Walking a helical minibinder across a PadR-family regulator

The target is a PadR-family transcriptional regulator from Eubacteriales, possibly a single domain of the full protein. PadR proteins are bacterial regulators that bind DNA.

Target sequence: MKVDKSLITGSTTMLVLSLLKDGDKYGYEMIKELEKKSDETFSLKEGTLYPILHGLEVDGMVESYSKESEMGRKRKYYRLTKKGLRLLEEKKEEWNLFASKVNKVLGGSGYALA

The site is mostly helical and largely greasy. Target residues L7, I8, S11, M14, L15 and S18 line one part of it, and W95, F98, A99, V102, N103 and L106 line another. Lysines K21, K37 and K92 sit among them, while M1 to V3 and the stretch from G107 to A114 add loop surface.

The binder is a 78-residue helical minibinder. In the starting model, helix 2 laid leucines and isoleucines across the greasy surface, and helix 3 ran along W95 to L106, mixing packing with hydrogen bonds.

Starting binder sequence: SEEVREAVAGMSPEEKAELRREIREAKEFLRGLRILVRINHLIAMIDGDESLARQFRQALRNIRERLEELEALERLAS

Here is the predicted structure of the unmutated complex.
Amino acid sequence: MKVDKSLITGSTTMLVLSLLKDGDKYGYEMIKELEKKSDETFSLKEGTLYPILHGLEVDGMVESYSKESEMGRKRKYYRLTKKGLRLLEEKKEEWNLFASKVNKVLGGSGYALA
Amino acid sequence: SEEVREAVAGMSPEEKAELRREIREAKEFLRGLRILVRINHLIAMIDGDESLARQFRQALRNIRERLEELEALERLAS
């Protein structure tokens, strides 16, 4: 009995998509924002991030383009498409249901051994 | 609880070994669930959905408590 790895992969994909909701970003910027938002308790490696971005681009959920960053370097930026935004909006009900189920199943007093 | 201690004390070595196996499986499941809950907590925080973020923080607390209970039970069964 294990948590299906595809659920973790799917949630990580939605996390990446969520990072683009408030503006276009390049990959390293996304990694740093996630580290900051998680108070350094969660890290996303480039080896995980870029395959996810590629898949999202193939599926039409994000688009990429080249642009100079504020630091003056040319970077590959990603942006959320309308299709990607709709996917995020459709998943909101699933997130609420998931939280509720976890707390219902695991909540309350467990058996104390004393 | 005392009922749990007495039940474990009455187990044969074979019964204790099976219980330890079941505990290890439950802990493995909860650790995977914790990863999944952590990711969704971050999504809620990025979205600014404070109500949902609080629910996921509660889920993380619930998982921690269940893991602590399983660890204590594992010690009884050792």

Everything said here about structure or binding was computed; nothing was measured at the bench. Each candidate carried one mutation and was compared with the working design, which changed only when a candidate was predicted to bind better.

1. The first candidate was A44->V, in helix 2. Once it was adopted, the binder was predicted to bind the target more tightly, so V44 entered the working design. A44 had made no steady contact with the target, whereas V44 packed on target W95. A larger greasy side chain beside an aromatic ring probably helped, although two helix 3 contacts, Q55 with A99 and I63 with L106, dropped out.

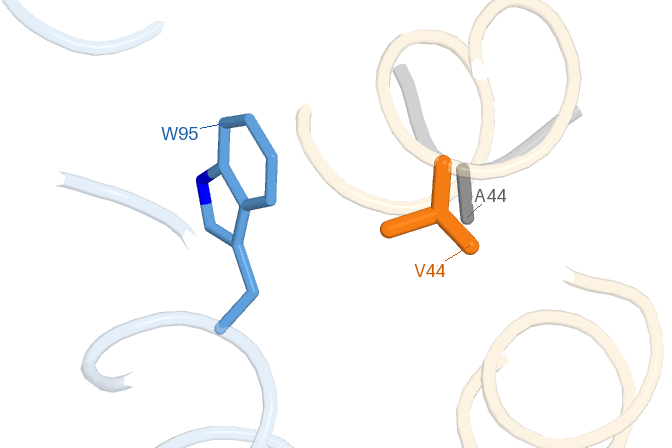
Close-up of A44->V, with the old side chain in gray, the new one in orange and target residue W95 in blue. Here and below, any dashes link polar atoms that lie close in one sampled model; the description keeps to bonds found in a majority of the models.

2. Next came I35->E, also in helix 2. With this mutation applied, binding was predicted to stay flat, and I35 was retained. Both the isoleucine and the glutamate packed on target I8. Swapping a greasy side chain for a charged one at so little cost suggests that this position is not deeply buried.

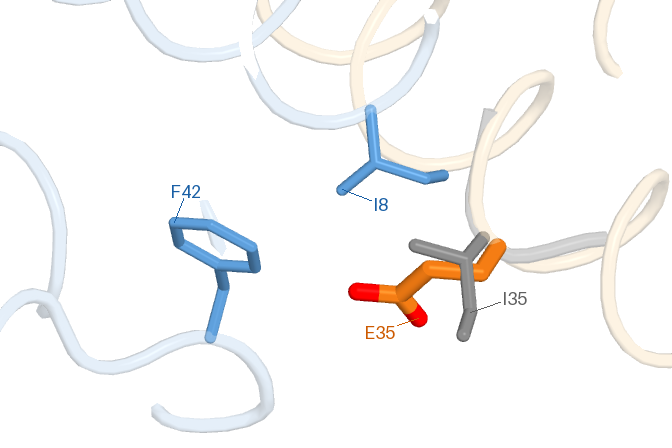
Close-up of I35->E, with target residues I8 and F42 drawn.

3. The third candidate was R66->L, in helix 3. For the binder in complex with the target, this was predicted to be a strongly affinity-reducing change, and R66 stayed. The arginine side chain had hydrogen-bonded to the backbone of target L106 and packed on that residue. L66 only grazed L106 and Y111. Leucine cannot form such a hydrogen bond, which likely explains much of the loss.

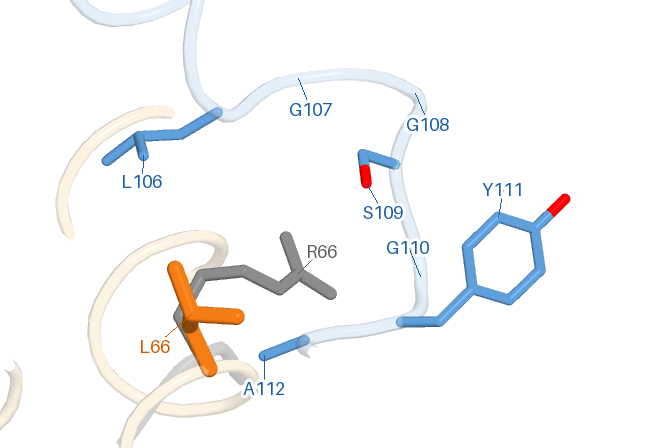
Close-up of R66->L, with the target stretch from L106 to A112 drawn.

4. E28->Y changed a residue in helix 2 near the start of the target chain. Its predicted status was affinity retained from the working design, which was left as it was. E28 had packed on target K2 and formed a salt bridge with it; Y28 kept the packing but not the charge pairing. Binder S1 also picked up contacts with L113 and A114. The salt bridge may simply have been worth little.

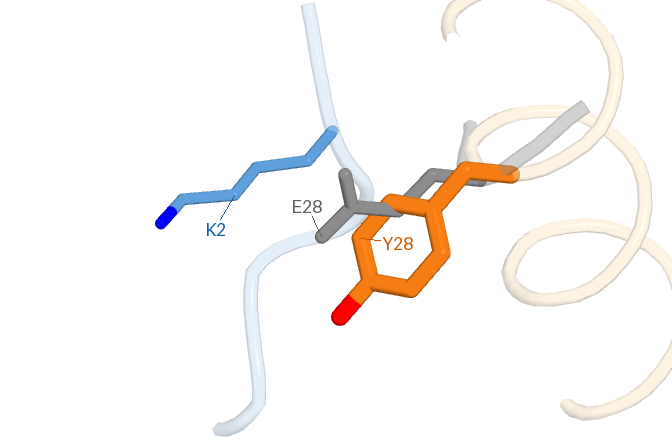
Close-up of E28->Y, with target residue K2 drawn.

5. V37->M lengthened a greasy side chain in the middle of helix 2. Put simply, it was predicted to make the binder stick to the target less tightly, so V37 remained. V37 had packed on target F98, and M37 reached both F98 and V102. Elsewhere, D49 gained a salt bridge with K92, while F56 lost its packing on F98. On balance, the contacts do not explain the drop.

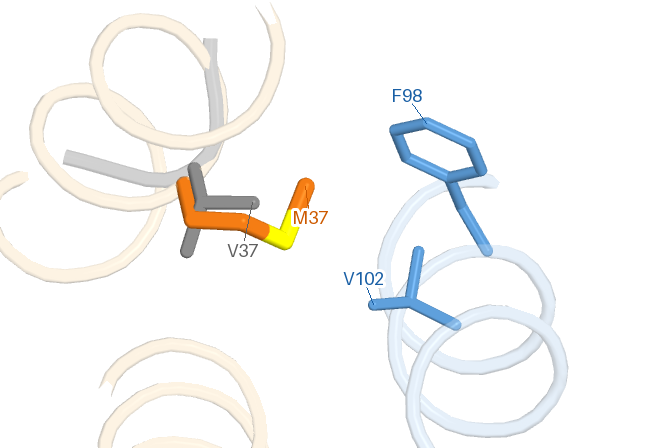
Close-up of V37->M, with target residues F98 and V102 drawn.

6. L33->V trimmed a helix 2 side chain. With this mutant, target binding was predicted to diminish, and L33 was kept. The leucine had packed on target F98 and V102; the shorter valine made only marginal contact with V3 and V102. A hydrogen bond between binder N40 and target W95 also vanished. The smaller side chain probably filled the greasy surface less well.

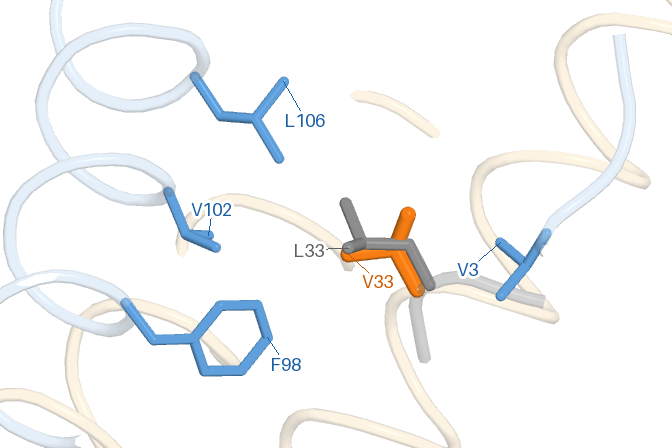
Close-up of L33->V, with target residues V3, F98, V102 and L106 drawn.

7. L52->K placed a charge near the start of helix 3. Once it was adopted, the binder was predicted to bind the target more loosely, so the mutation was not carried forward. L52 had packed on target W95 and N96, but K52 kept only N96. Around it, L36 and N40 moved onto W95 while I43 left it. Replacing a greasy side chain with a charged one beside tryptophan is a likely cause.

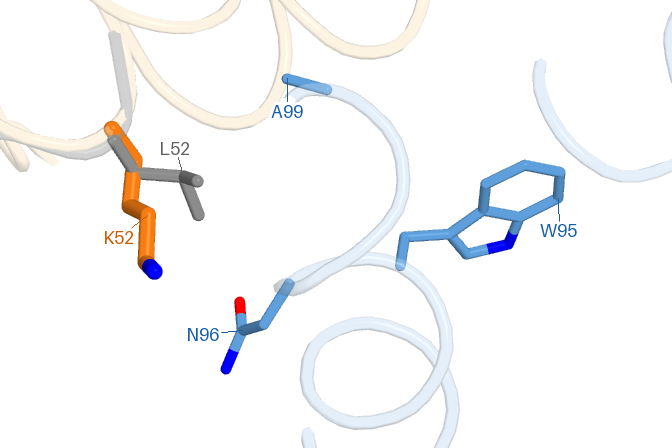
Close-up of L52->K, with target residues W95, N96 and A99 drawn.

8. E28->Q returned to the residue facing target K2. With this mutation applied, binding was predicted to stay flat, and E28 was retained. Glutamine is close to glutamate in size but uncharged: it still packed on K2 and lost the salt bridge. As with Y28, removing that charge pair seemed to cost little.

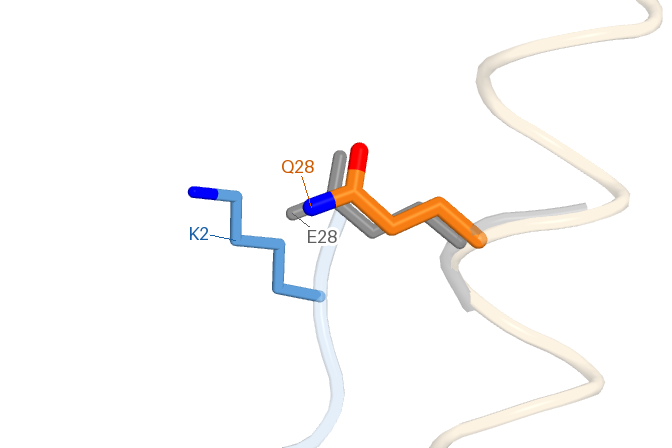
Close-up of E28->Q, with target residue K2 drawn.

9. E69->H altered a position late in helix 3, near the target's final loop. For the binder in complex with the target, this was predicted to be an affinity-reducing change, and E69 stayed. In the working design, E69's side chain had hydrogen-bonded to the backbone of target G110. H69 held no steady contact, though nearby I63 regained packing on L106. The lost hydrogen bond may account for the drop.

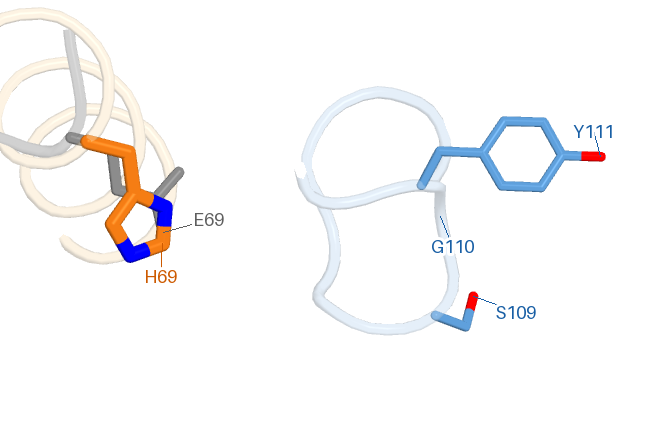
Close-up of E69->H, with target residues S109, G110 and Y111 drawn.

10. R66->K tested a second replacement for the helix 3 arginine, this time keeping the positive charge. Its predicted status was affinity diminished versus the working design, which kept R66. K66 touched L106 and Y111 only lightly and lost the hydrogen bond to the L106 backbone, even as I63 gained packing on L106. Positive charge alone therefore seemed not to replace what arginine provided.

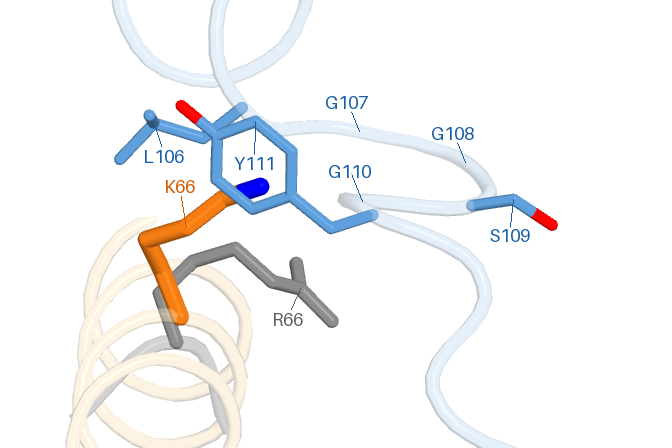
Close-up of R66->K, with the target stretch from L106 to Y111 drawn.

11. N62->K lengthened and charged a polar residue in helix 3. Put simply, it was predicted to make the binder stick to the target less tightly, and N62 was kept. N62 had hydrogen-bonded to target N103 and packed on L106. K62 bonded instead to the N103 backbone and packed on L106 and G107. Meanwhile R66 lost its hydrogen bond to the L106 backbone, and L30 lost its packing there. The bulkier lysine may have disturbed these neighbors.

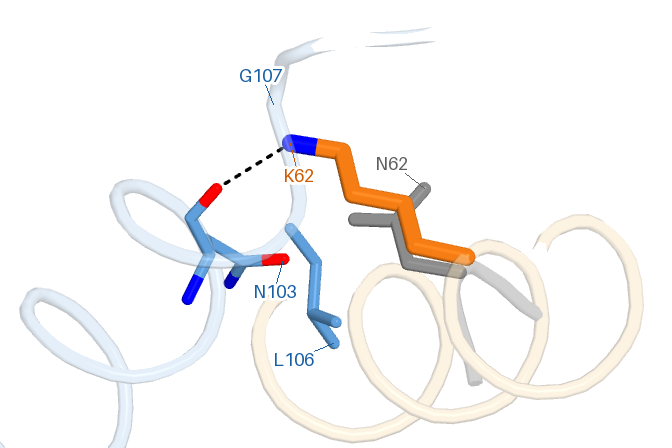
Close-up of N62->K, with target residues N103, L106 and G107 drawn.

12. D47->M replaced an acid near the end of helix 2. With this mutant, target binding was predicted to be enhanced, and M47 joined the working design. D47 had formed salt bridges with target K21 and K92. M47 instead packed on K21 and L88, while binder D49 took up a salt bridge with K92. The extra greasy contact probably outweighed the lost charge pairs.

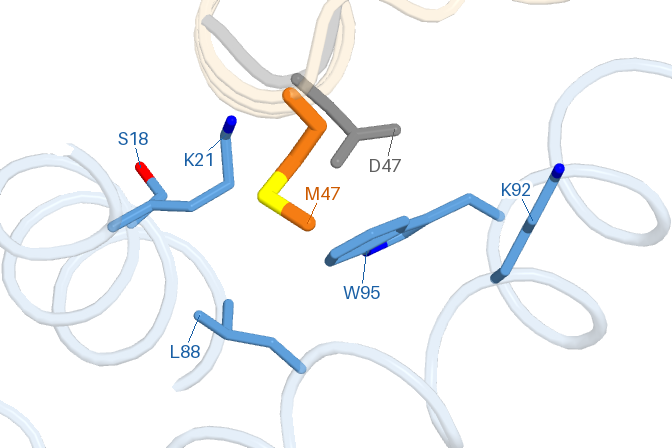
Close-up of D47->M, with target residues S18, K21, L88, K92 and W95 drawn.

13. E28->D shortened the acid facing target K2. Once it was adopted, the binder was predicted to bind the target as before, so E28 stayed in place. D28 made no steady contact at all, and D49 lost its salt bridge with K92. Aspartate's shorter side chain likely fell short of K2, again with little predicted penalty.

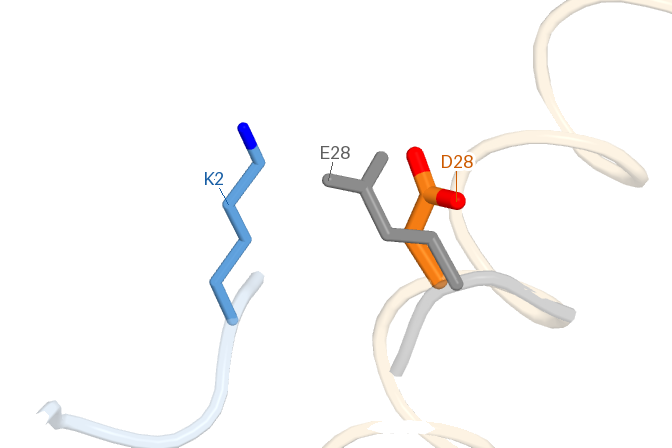
Close-up of E28->D, with target residue K2 drawn.

14. A59->V enlarged a small residue in the middle of helix 3. With this mutation applied, binding was predicted to go down, and A59 was retained. The alanine had packed on target V102, with its backbone hydrogen-bonded to N103. V59 kept both contacts and added A99, but L33 lost V102 and N40 lost its hydrogen bond to W95. The added bulk may have been poorly accommodated here.

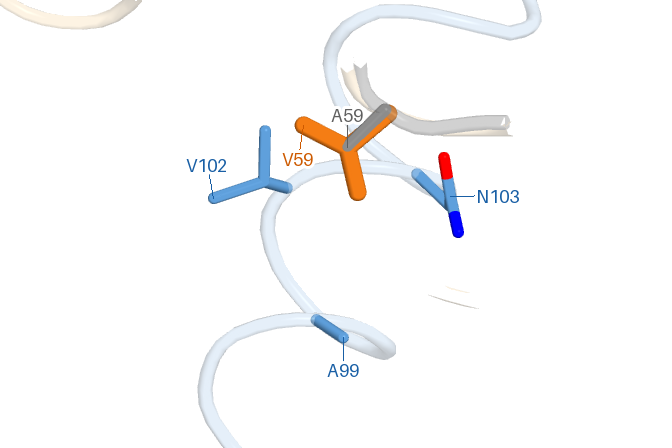
Close-up of A59->V, with target residues A99, V102 and N103 drawn.

15. I35->V made a mild trim in helix 2. For the binder in complex with the target, this was predicted to be an affinity-neutral change, and the working design did not change. Valine packed on target I8 just as isoleucine had. The two side chains are similarly greasy, so a small difference in size seemed not to matter.

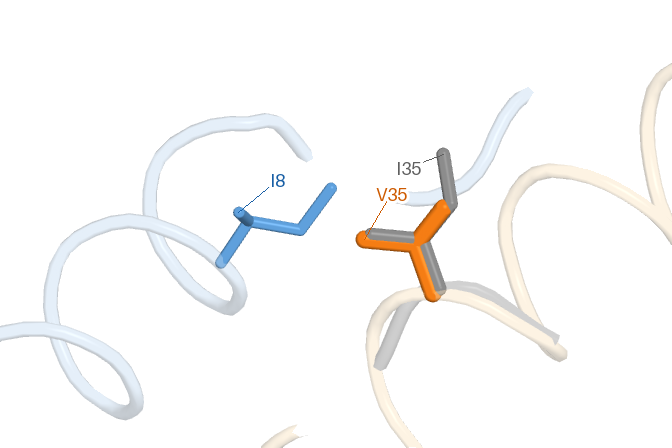
Close-up of I35->V, with target residue I8 drawn.

16. A59->T brought a slightly larger, polar side chain to the same helix 3 position as A59->V. Its predicted status was affinity diminished versus the working design, which kept A59. T59 still hydrogen-bonded to target N103 but no longer packed on V102. L33 also shifted from F98 to L106. Like valine, threonine is bulkier than alanine, so limited room remains a plausible reason.

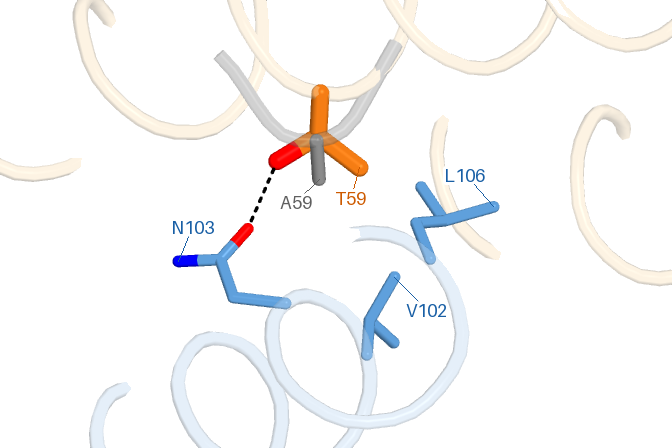
Close-up of A59->T, with target residues V102, N103 and L106 drawn.

17. L33->D put a negative charge into the middle of helix 2. Put simply, it was predicted to make the binder stick to the target much less tightly, and L33 stayed. The leucine's packing on target F98 and V102 was gone, and D33 packed on V3 instead. A charged side chain is poorly suited to such greasy surroundings, which fits a larger loss than L33->V caused.

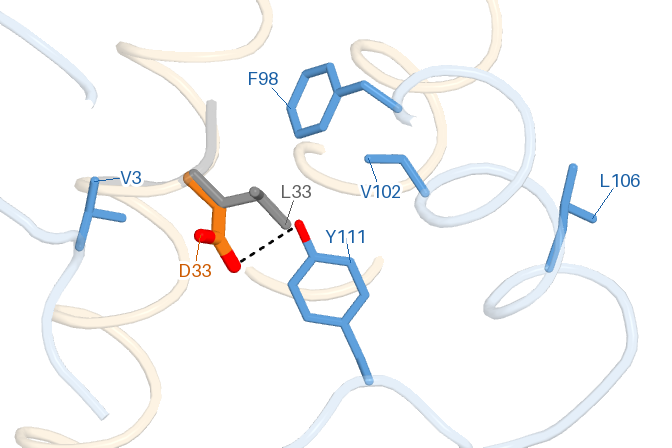
Close-up of L33->D, with target residues V3, F98, V102, L106 and Y111 drawn.

18. N40->L exchanged a polar residue for a greasy one in helix 2. With this mutant, target binding was predicted to be enhanced, so L40 was carried forward. N40 had hydrogen-bonded to target S11 and W95 and packed on F98. L40 gave up both hydrogen bonds and packed on W95 and F98. Greasy contact with two aromatic residues probably repaid the loss.

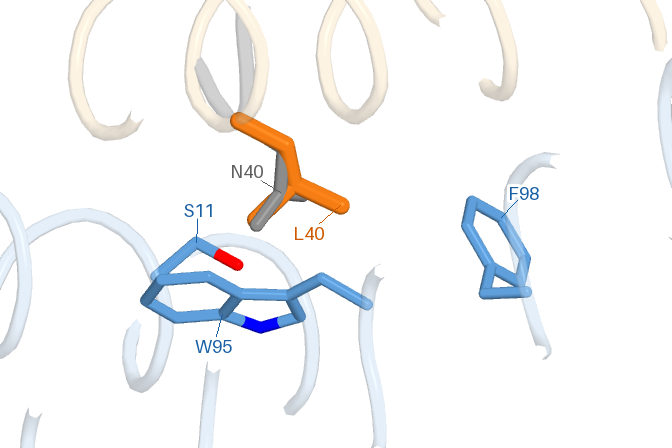
Close-up of N40->L, with target residues S11, W95 and F98 drawn.

19. The last candidate, E69->L, revisited the end of helix 3. Once it was adopted, the binder was predicted to bind the target as before, and E69 was retained. E69 had packed on target L113, while L69 made only faint contact with Y111 and L113. The contacts do not show why leucine was tolerated here when histidine was not.

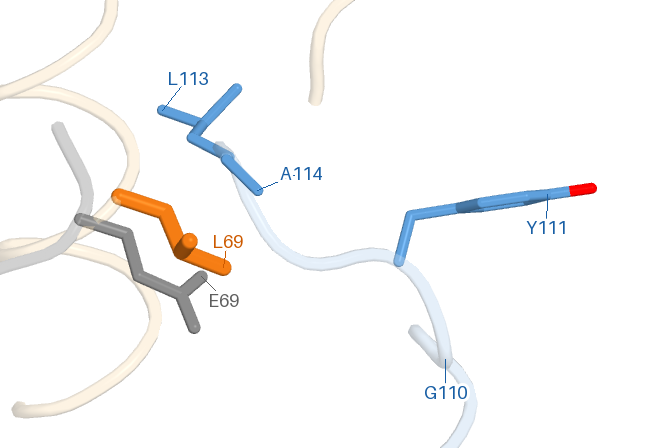
Close-up of E69->L, with target residues G110, Y111, L113 and A114 drawn.

The overall best was therefore the working design after N40->L, which carried V44, M47 and L40. It was predicted to bind far better than the starting binder, through a confidently modelled interface.

Final binder sequence: SEEVREAVAGMSPEEKAELRREIREAKEFLRGLRILVRILHLIVMIMGDESLARQFRQALRNIRERLEELEALERLAS

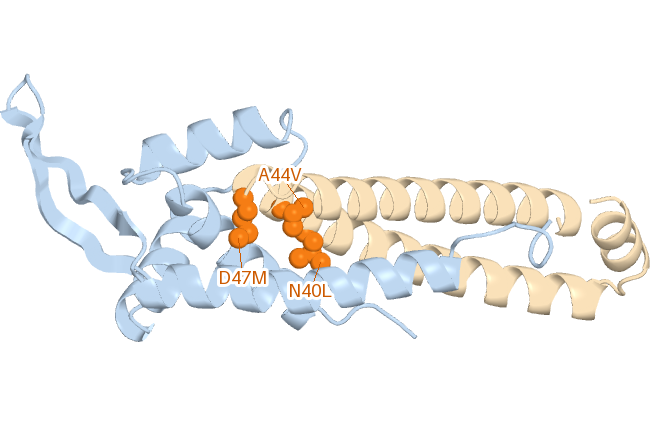
The whole final complex, with the target in pale blue, the binder in pale orange and the side chains that differ from the start as orange spheres.

What this target wants from a binder, as far as the predictions go, is a greasy helix 2 and a more selective helix 3. On helix 2, they favor leucine at 40 and valine at 44 against target W95 and F98, and methionine at 47 over K21, L88 and K92. Leucine at 33 should stay: a shorter side chain weakened predicted binding, and a charged one weakened it far more. V37 was also preferred to methionine, for reasons the contacts leave unclear.

On helix 3, the predictions favor leucine at 52 near W95, alanine at 59, asparagine at 62 beside N103, and arginine at 66, whose side chain bonds to the backbone of L106. The things to avoid are charge at 33 or 52, added bulk at 59, and lysine at 62 or 66. Positions 28 and 35 tolerated every replacement tried, so they offer freedom rather than grip. Position 69 accepted leucine but not histidine, and deserves caution.